Mutational analysis of a minibinder against a Bacillaceae DNA repair methyltransferase

The target is a methylated-DNA--[protein]-cysteine S-methyltransferase from Bacillaceae, an enzyme of the kind that repairs alkylated guanine.

Target sequence: MVGVMATKKRELNKRQMNSPVGPILLIASDEFLYEIIFVSSSTFNKEYYDSMNNNENNEILNESVKQLEEYFRGQRIQFDLPLKVEGTSFQKQAWQALTTIPFGHTISYQEQAQVLGDPKKARAIGGANSKNSLPIIIPCHRVIGKNGKLTGFAGGIDIKEALLKHEEKYYKNVTHP

The binder is a helical design of 66 residues.

Starting sequence: SEEKIRALARELVRLFGPIGESASDILRADLGDEEARDYAEEDAVAIQIYSKDVAETTRRLLAELQ

A model of the two together, with the target as the first chain:
């Protein structure tokens, strides 16, 4: 016990899960979920994550997989997971604004920037959204360009479109049975 | 810690790309690109924000190195 307290390195575990949008890699400590990564993405850095340990007994990863499976089955529209969000003050403000967008809804980058008090921040908002390490749960896929363009998503346009179609399907089922 | 230093350094690397992209948009607007002109103010605001992010990240990095 004491020797573990002397190490400065936080133990992170990884877990891959299947999903309708392709394989997803989850990264967590014993206390927090840190990252969700789309493995099929052209930006996936396989070498970085290969050094992390799998741990089948990580309770954060177990619960995260459960809730993501429920989300993809249309049984969950909100997540209840302990998240560790790291970034600049502006990035955190941008990501917090994302959490106000309900399941099945979208807003523009300008509308997200208006939540921060200035629609002229829309370009910087797009930059912050592209650095969101917890997509799906922090719903950057719910923000679209003024012309309807699906840009700035870590998993690429195809995954963003799939997530939006998923939410539209289940939102309409709830409101129009 | 070394993990914190590494994370901060990586964030600095990631911040410079968007600065260059926004600056390039402003140059295109100055050279007559009508679409770039429509976004020039947003690009300038973005550069201001990214510059503050660089300064904040650098201050944190310096604190970790001391």
């Amino acid at each position: 016990m004491v020797g573990v307290m002397a190490t400065k390195k936080r133990e992170l575990n990884k877990r891959q899960m299947n999903s309708p949008v392709g394989p997803i890699l989850l990264i967590a400590s014993d206390e927090f979920l840190y990252e969700i990564i789309f493995v099929s993405s052209s930006t996936f850095n396989k070498e970085y994550y290969d050094s992390m340990n799998n741990n089948e007994n990580n309770e954060i990863l177990n619960e995260s997989v459960k809730q993501l499976e429920e989300y993809f089955r249309g049984q969950r529209i909100q997540f209840d997971l302990p998240l560790k969000v790291e970034g600049t003050s502006f990035q955190k403000q941008a990501w917090q604004a994302l959490t106000t967008i309900p399941f099945g809804h979208t807003i523009s980058y300008q509308e997200q920037a208006q939540v921060l008090g200035d629609p002229k921040k829309a370009r910087a908002i797009g930059g912050a959204n592209s650095k969101n390490s917890l997509p799906i749960i922090i719903p950057c896929h719910r923000v679209i360009g003024k012309n309807g363009k699906l840009t700035g998503f870590a998993g690429g346009i195809d995954i963003k479109e799939a997530l939006l179609k998923h939410e539209e399907k289940y939102y309409k089922n709830v409101t129009h049975p | 810690s070394e993990e914190k230093i590494r994370a901060l350094a990586r964030e600095l690397v990631r911040l410079f790309g968007p600065i260059g992209e926004s600056a390039s948009d402003i140059l295109r607007a100055d050279l007559g690109d009508e679409e770039a002109r429509d976004y020039a103010e947003e690009d300038a605001v973005a550069i201001q924000i990214y510059s503050k992010d660089v300064a904040e990240t650098t201050r944190r990095l310096l604190a970790e190195l001391q």

The site on the target has two parts: loop residues G87 and T88 with the helical stretch S89 to K92, and a lysine- and arginine-rich helical region from P119 to K131, with Q110 nearby. All structures and binding effects described here come from computation, not measurement. Each candidate is made from, and compared with, the best design so far, called the incumbent. Mutations always refer to the binder.

1. With D25E, the predicted interface is about as good as that of the incumbent, the starting design, which stays. In the first helix, D25 forms a salt bridge with target R123, whereas the longer glutamate finds no steady partner. Retaining a negative charge near this basic region may be enough.

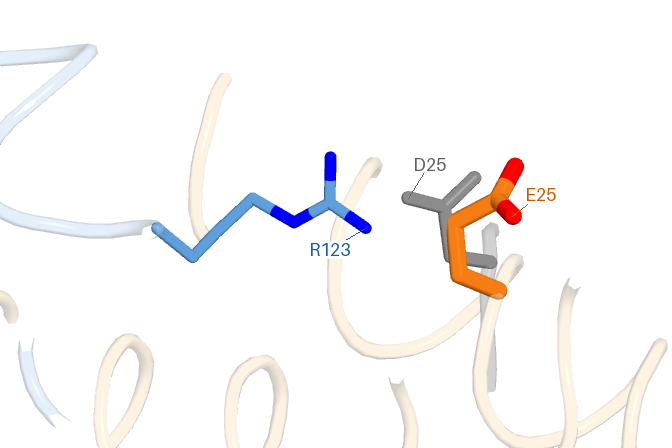
Binder mutation D25E beside target R123, with the old side chain gray, the new one orange and target residues blue. In every panel, a dashed line is a polar contact in that particular model; the text counts only contacts that most of the models share.

2. I49W is predicted to be detrimental to binding and is dropped. I49, in the second helix, nestles against target F90, K121 and A124, but the tryptophan candidate cannot be placed reliably on the target. The indole ring is probably too large for that space.

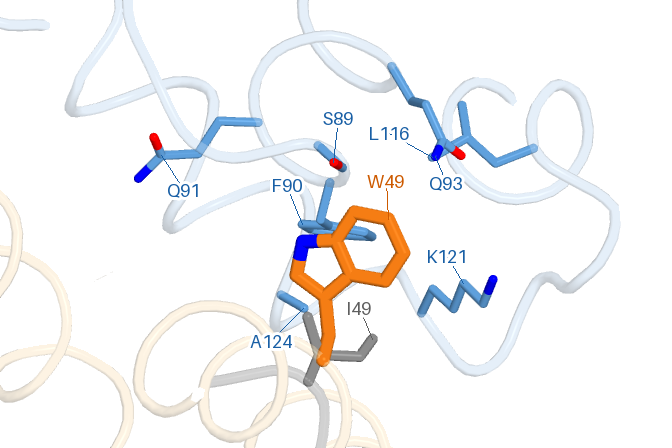
I49W overlaid on the earlier pose, near target F90, K121 and A124.

3. E41Q and D43S together confer improved predicted binding, and this candidate becomes the incumbent. In the second helix, E41 rests against target K120, and Q41 hydrogen-bonds to it. The salt bridge from D43 to target R123 gives way to a hydrogen bond and close packing from S43. Binder S22 and Y39 also gain hydrogen bonds to R123, and binder D38 a salt bridge to K120. The neutral side chains may let these long basic residues settle among more partners, though neither mutation can be credited alone.

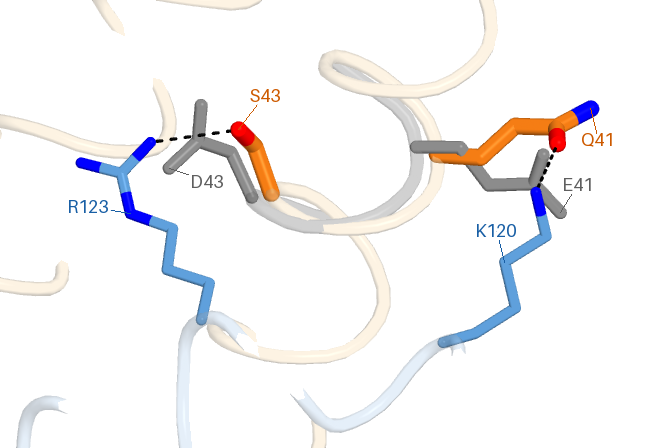
E41Q and D43S with target K120 and R123.

4. For E42G with S43F, the modelled interface is far worse than that of the incumbent, and both are discarded. Before the change, E42 lies against target K120 and S43 hydrogen-bonds to target R123; afterwards, no dependable binding mode emerges. Glycine may weaken the helix and phenylalanine may crowd the arginine, but their effects cannot be separated.

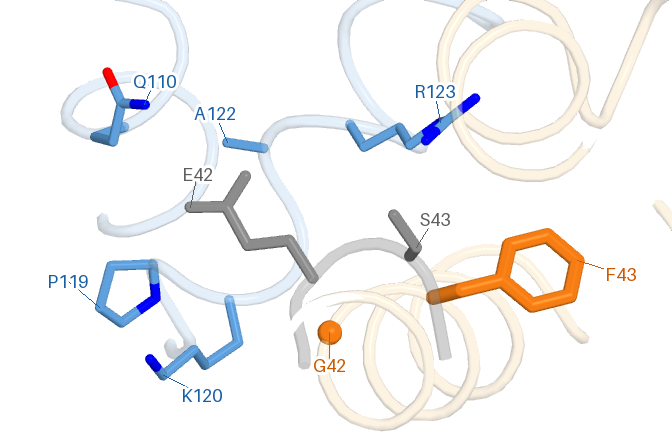
E42G and S43F overlaid on the earlier pose, near target K120 and R123.

5. R14W is expected to benefit binding and is carried forward. In the first helix, R14 holds a positive charge close to target K131, while W14 lies against both K131 and G127. The gain plausibly comes from removing repulsion and laying a flat ring over the surface that glycine leaves open. Elsewhere, binder Q41 gains packing with target K120, Y39 loses packing with target R123, and R60 no longer sits close to target K92.

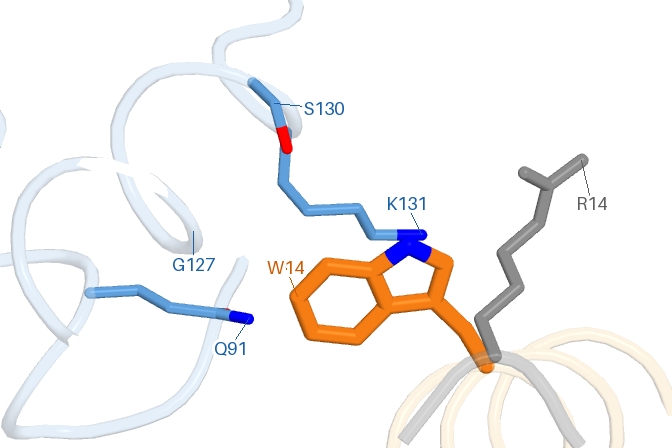
R14W with target G127, S130 and K131.

6. Judged against the incumbent, E56R greatly diminishes predicted binding and is rejected. E56, in the second helix, touches target T88 and hydrogen-bonds to both the backbone and side chain of S89. With arginine, the position of the binder becomes uncertain, probably because a positively charged donor cannot replace a carboxylate that accepts hydrogen bonds.

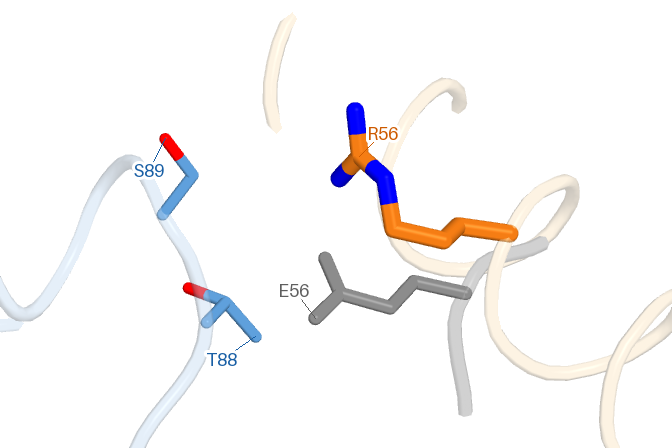
E56R with target T88 and S89.

7. The computed interface for A46I is far poorer than that of the incumbent, so alanine stays. A46 sits against target R123 and A124, and the isoleucine candidate has no well-defined placement. The second helix seems to approach the target so closely here that a branched side chain cannot fit.

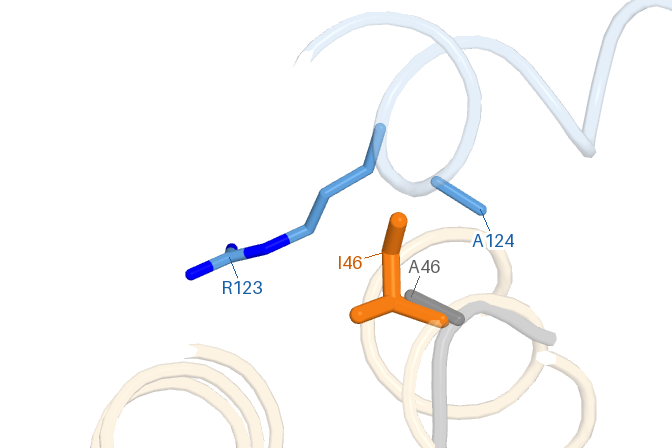
A46I overlaid on the earlier pose, near target R123 and A124.

8. E11D combined with R60L is predicted to be strongly detrimental, and neither is kept. E11, in the first helix, hydrogen-bonds to target Q91 and forms a salt bridge with K131, while R60, in the second, only grazes target G87. The candidate yields no trustworthy complex. Aspartate may be too short to reach both partners, although a contribution from the leucine cannot be excluded.

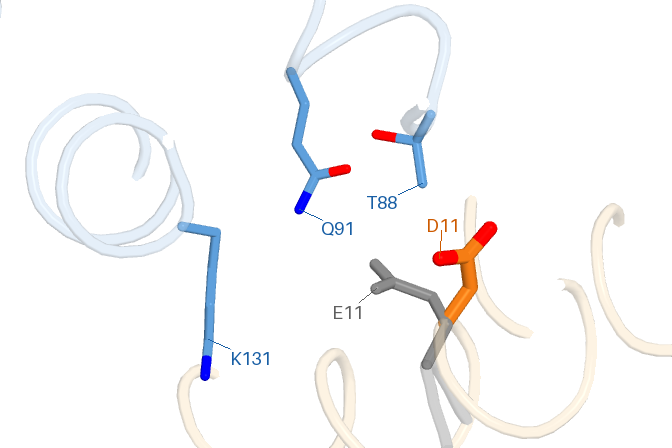
The E11D mutation with target T88, Q91 and K131.

9. D53N confers much weaker predicted binding than the incumbent and is set aside. D53, in the second helix, lies against target T88 and hydrogen-bonds to it, whereas the asparagine candidate has no reliable docked position. The two side chains are almost the same size, which suggests that the charge, or the pair of acceptor oxygens, is what matters.

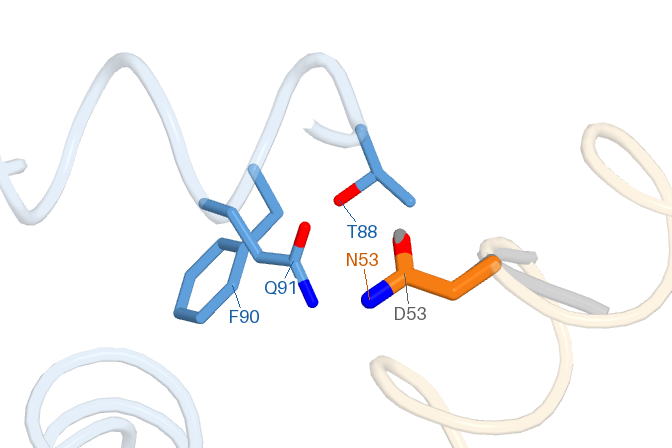
D53N overlaid on the earlier pose, near target T88, F90 and Q91.

10. With D25N, the predicted interface falls far below that of the incumbent, which stands. The amide cannot form the salt bridge that D25 makes with target R123, and no convincing complex is found. Since glutamate is tolerated in candidate 1, albeit in an earlier background, negative charge appears more important here than exact geometry.

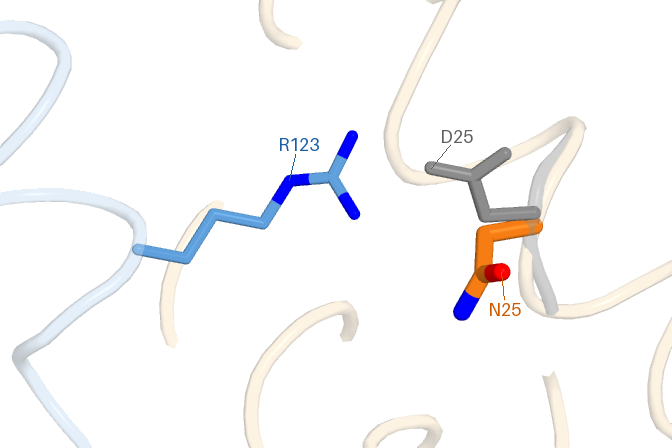
D25N overlaid on the earlier pose, near target R123.

11. For predicted binding, Q48E is beneficial, and it joins the incumbent. Neither residue at this second-helix position touches the target steadily, and binder Q41 loses its packing with target K120. The contacts do not explain the gain, though added negative charge might suit a basic site from a distance.

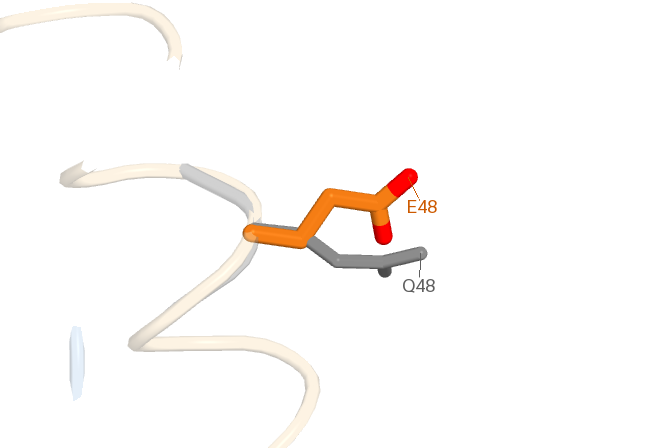
Q48E, with no target residue close enough to be drawn.

12. Relative to the incumbent, V45L reduces predicted binding and is not retained. Both valine and leucine lie against target K120 and K121, but the salt bridge from binder D38 to K120 disappears. The larger side chain may displace the lysine without adding useful contact.

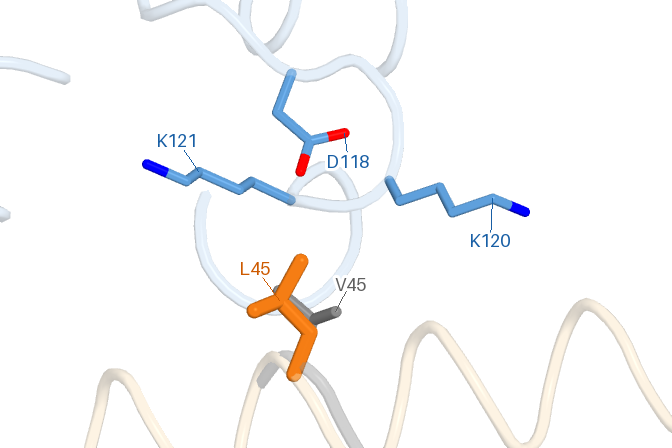
V45L with target D118, K120 and K121.

13. The modelled interface for P18Q is better than that of the incumbent, which this candidate replaces. Neither proline nor glutamine makes lasting contact with the target, so the effect is presumably indirect. Proline lacks a backbone amide hydrogen, and replacing it may steady the first helix.

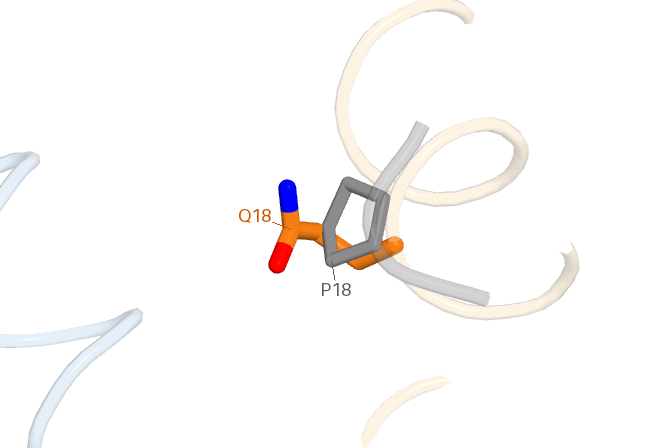
P18Q, with no target residue near enough to be shown.

14. E42Q is computed to be roughly neutral for binding, so glutamate remains. Glutamine preserves the contact with target K120 and adds a hydrogen bond to the backbone of R123, while binder Y50 loses its contact with target A124. These changes may offset each other, and the charge at position 42 seems dispensable.

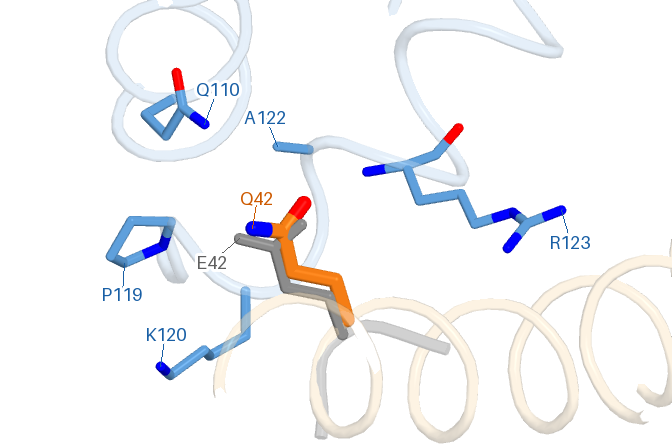
E42Q with target K120, A122 and R123.

15. Against the incumbent, R60D confers no clear change in predicted binding and is not adopted. In the current model, R60 hydrogen-bonds to the backbone of target G87 but is again near the like-charged K92. Aspartate has neither interaction, so the lost bond and the relieved repulsion may cancel.

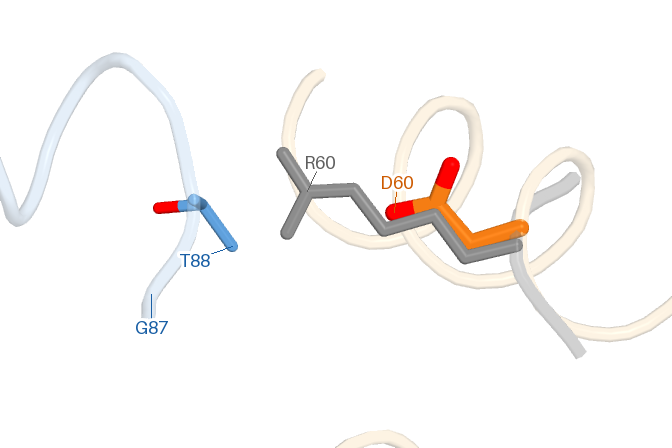
R60D with target G87 and T88.

16. S22Y with E42D gives a predicted interface worse than that of the incumbent, and the pair is dropped. In the first helix, the hydrogen bond from S22 to target R123 is replaced by packing from tyrosine. D42 still touches target K120, as E42 does, and binder Y50 gains a hydrogen bond to the backbone of target A124. Losing a polar partner for R123 may be the cost, but the shorter acid could also contribute.

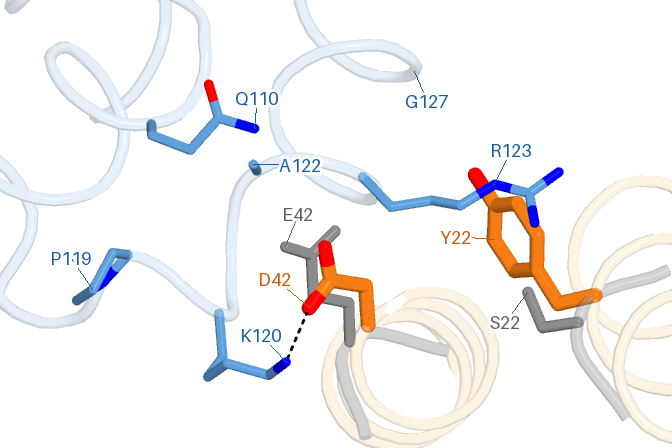
S22Y and E42D with target K120, R123 and G127.

17. R60N is expected to be about neutral for binding, leaving the incumbent unchanged. Like aspartate, asparagine has no persistent target contact, giving up both the bond to G87 and the proximity to K92. Position 60 therefore seems to contribute little overall, which points toward E11D in candidate 8 without proving it responsible.

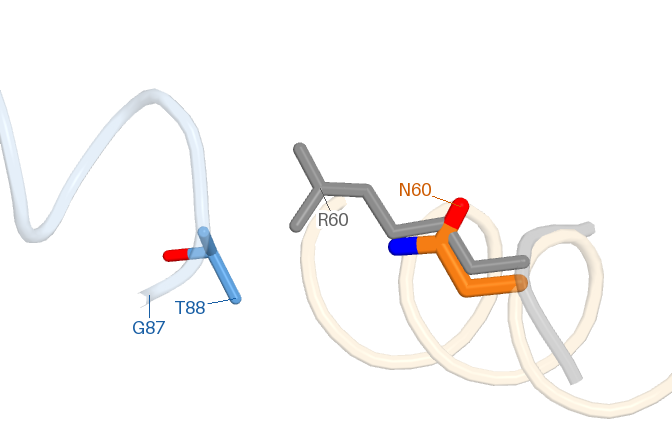
R60N with target G87 and T88.

The best design overall is candidate 13, which carries R14W, P18Q, E41Q, D43S and Q48E. Its interface is modelled with confidence, and its predicted binding is far better than that of the starting design.

Final sequence: SEEKIRALARELVWLFGQIGESASDILRADLGDEEARDYAQESAVAIEIYSKDVAETTRRLLAELQ

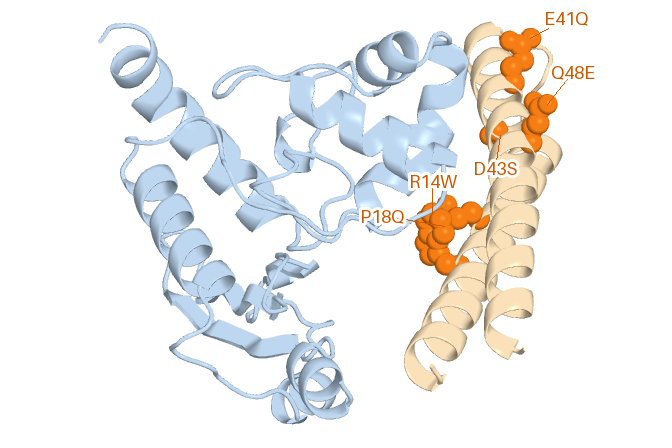
The final complex, with the target pale blue, the binder pale orange and side chains that differ from the start as orange spheres.

The predictions favor a binder with a compact nonpolar center flanked by acidic and polar groups. Binder V45, A46 and I49 fit against target F90, K120, K121, R123 and A124, and the enlargement tried at each position is unfavorable. On one side, the carboxylates of D53 and E56 hold target T88 and S89. On the other, target R123 is best served by an acid at position 25, with hydrogen bonds from S22, Y39 and S43. Target Q91 and K131 are met by E11, while G127 and K131 suit tryptophan better than arginine at position 14. Away from direct contact, glutamine is preferred at 18 and glutamate at 48; position 42 accepts glutamine, and 60 tolerates aspartate or asparagine. The models argue against added bulk in the center, amides in place of the acids at 25 and 53, and positive charge at 14 or 56.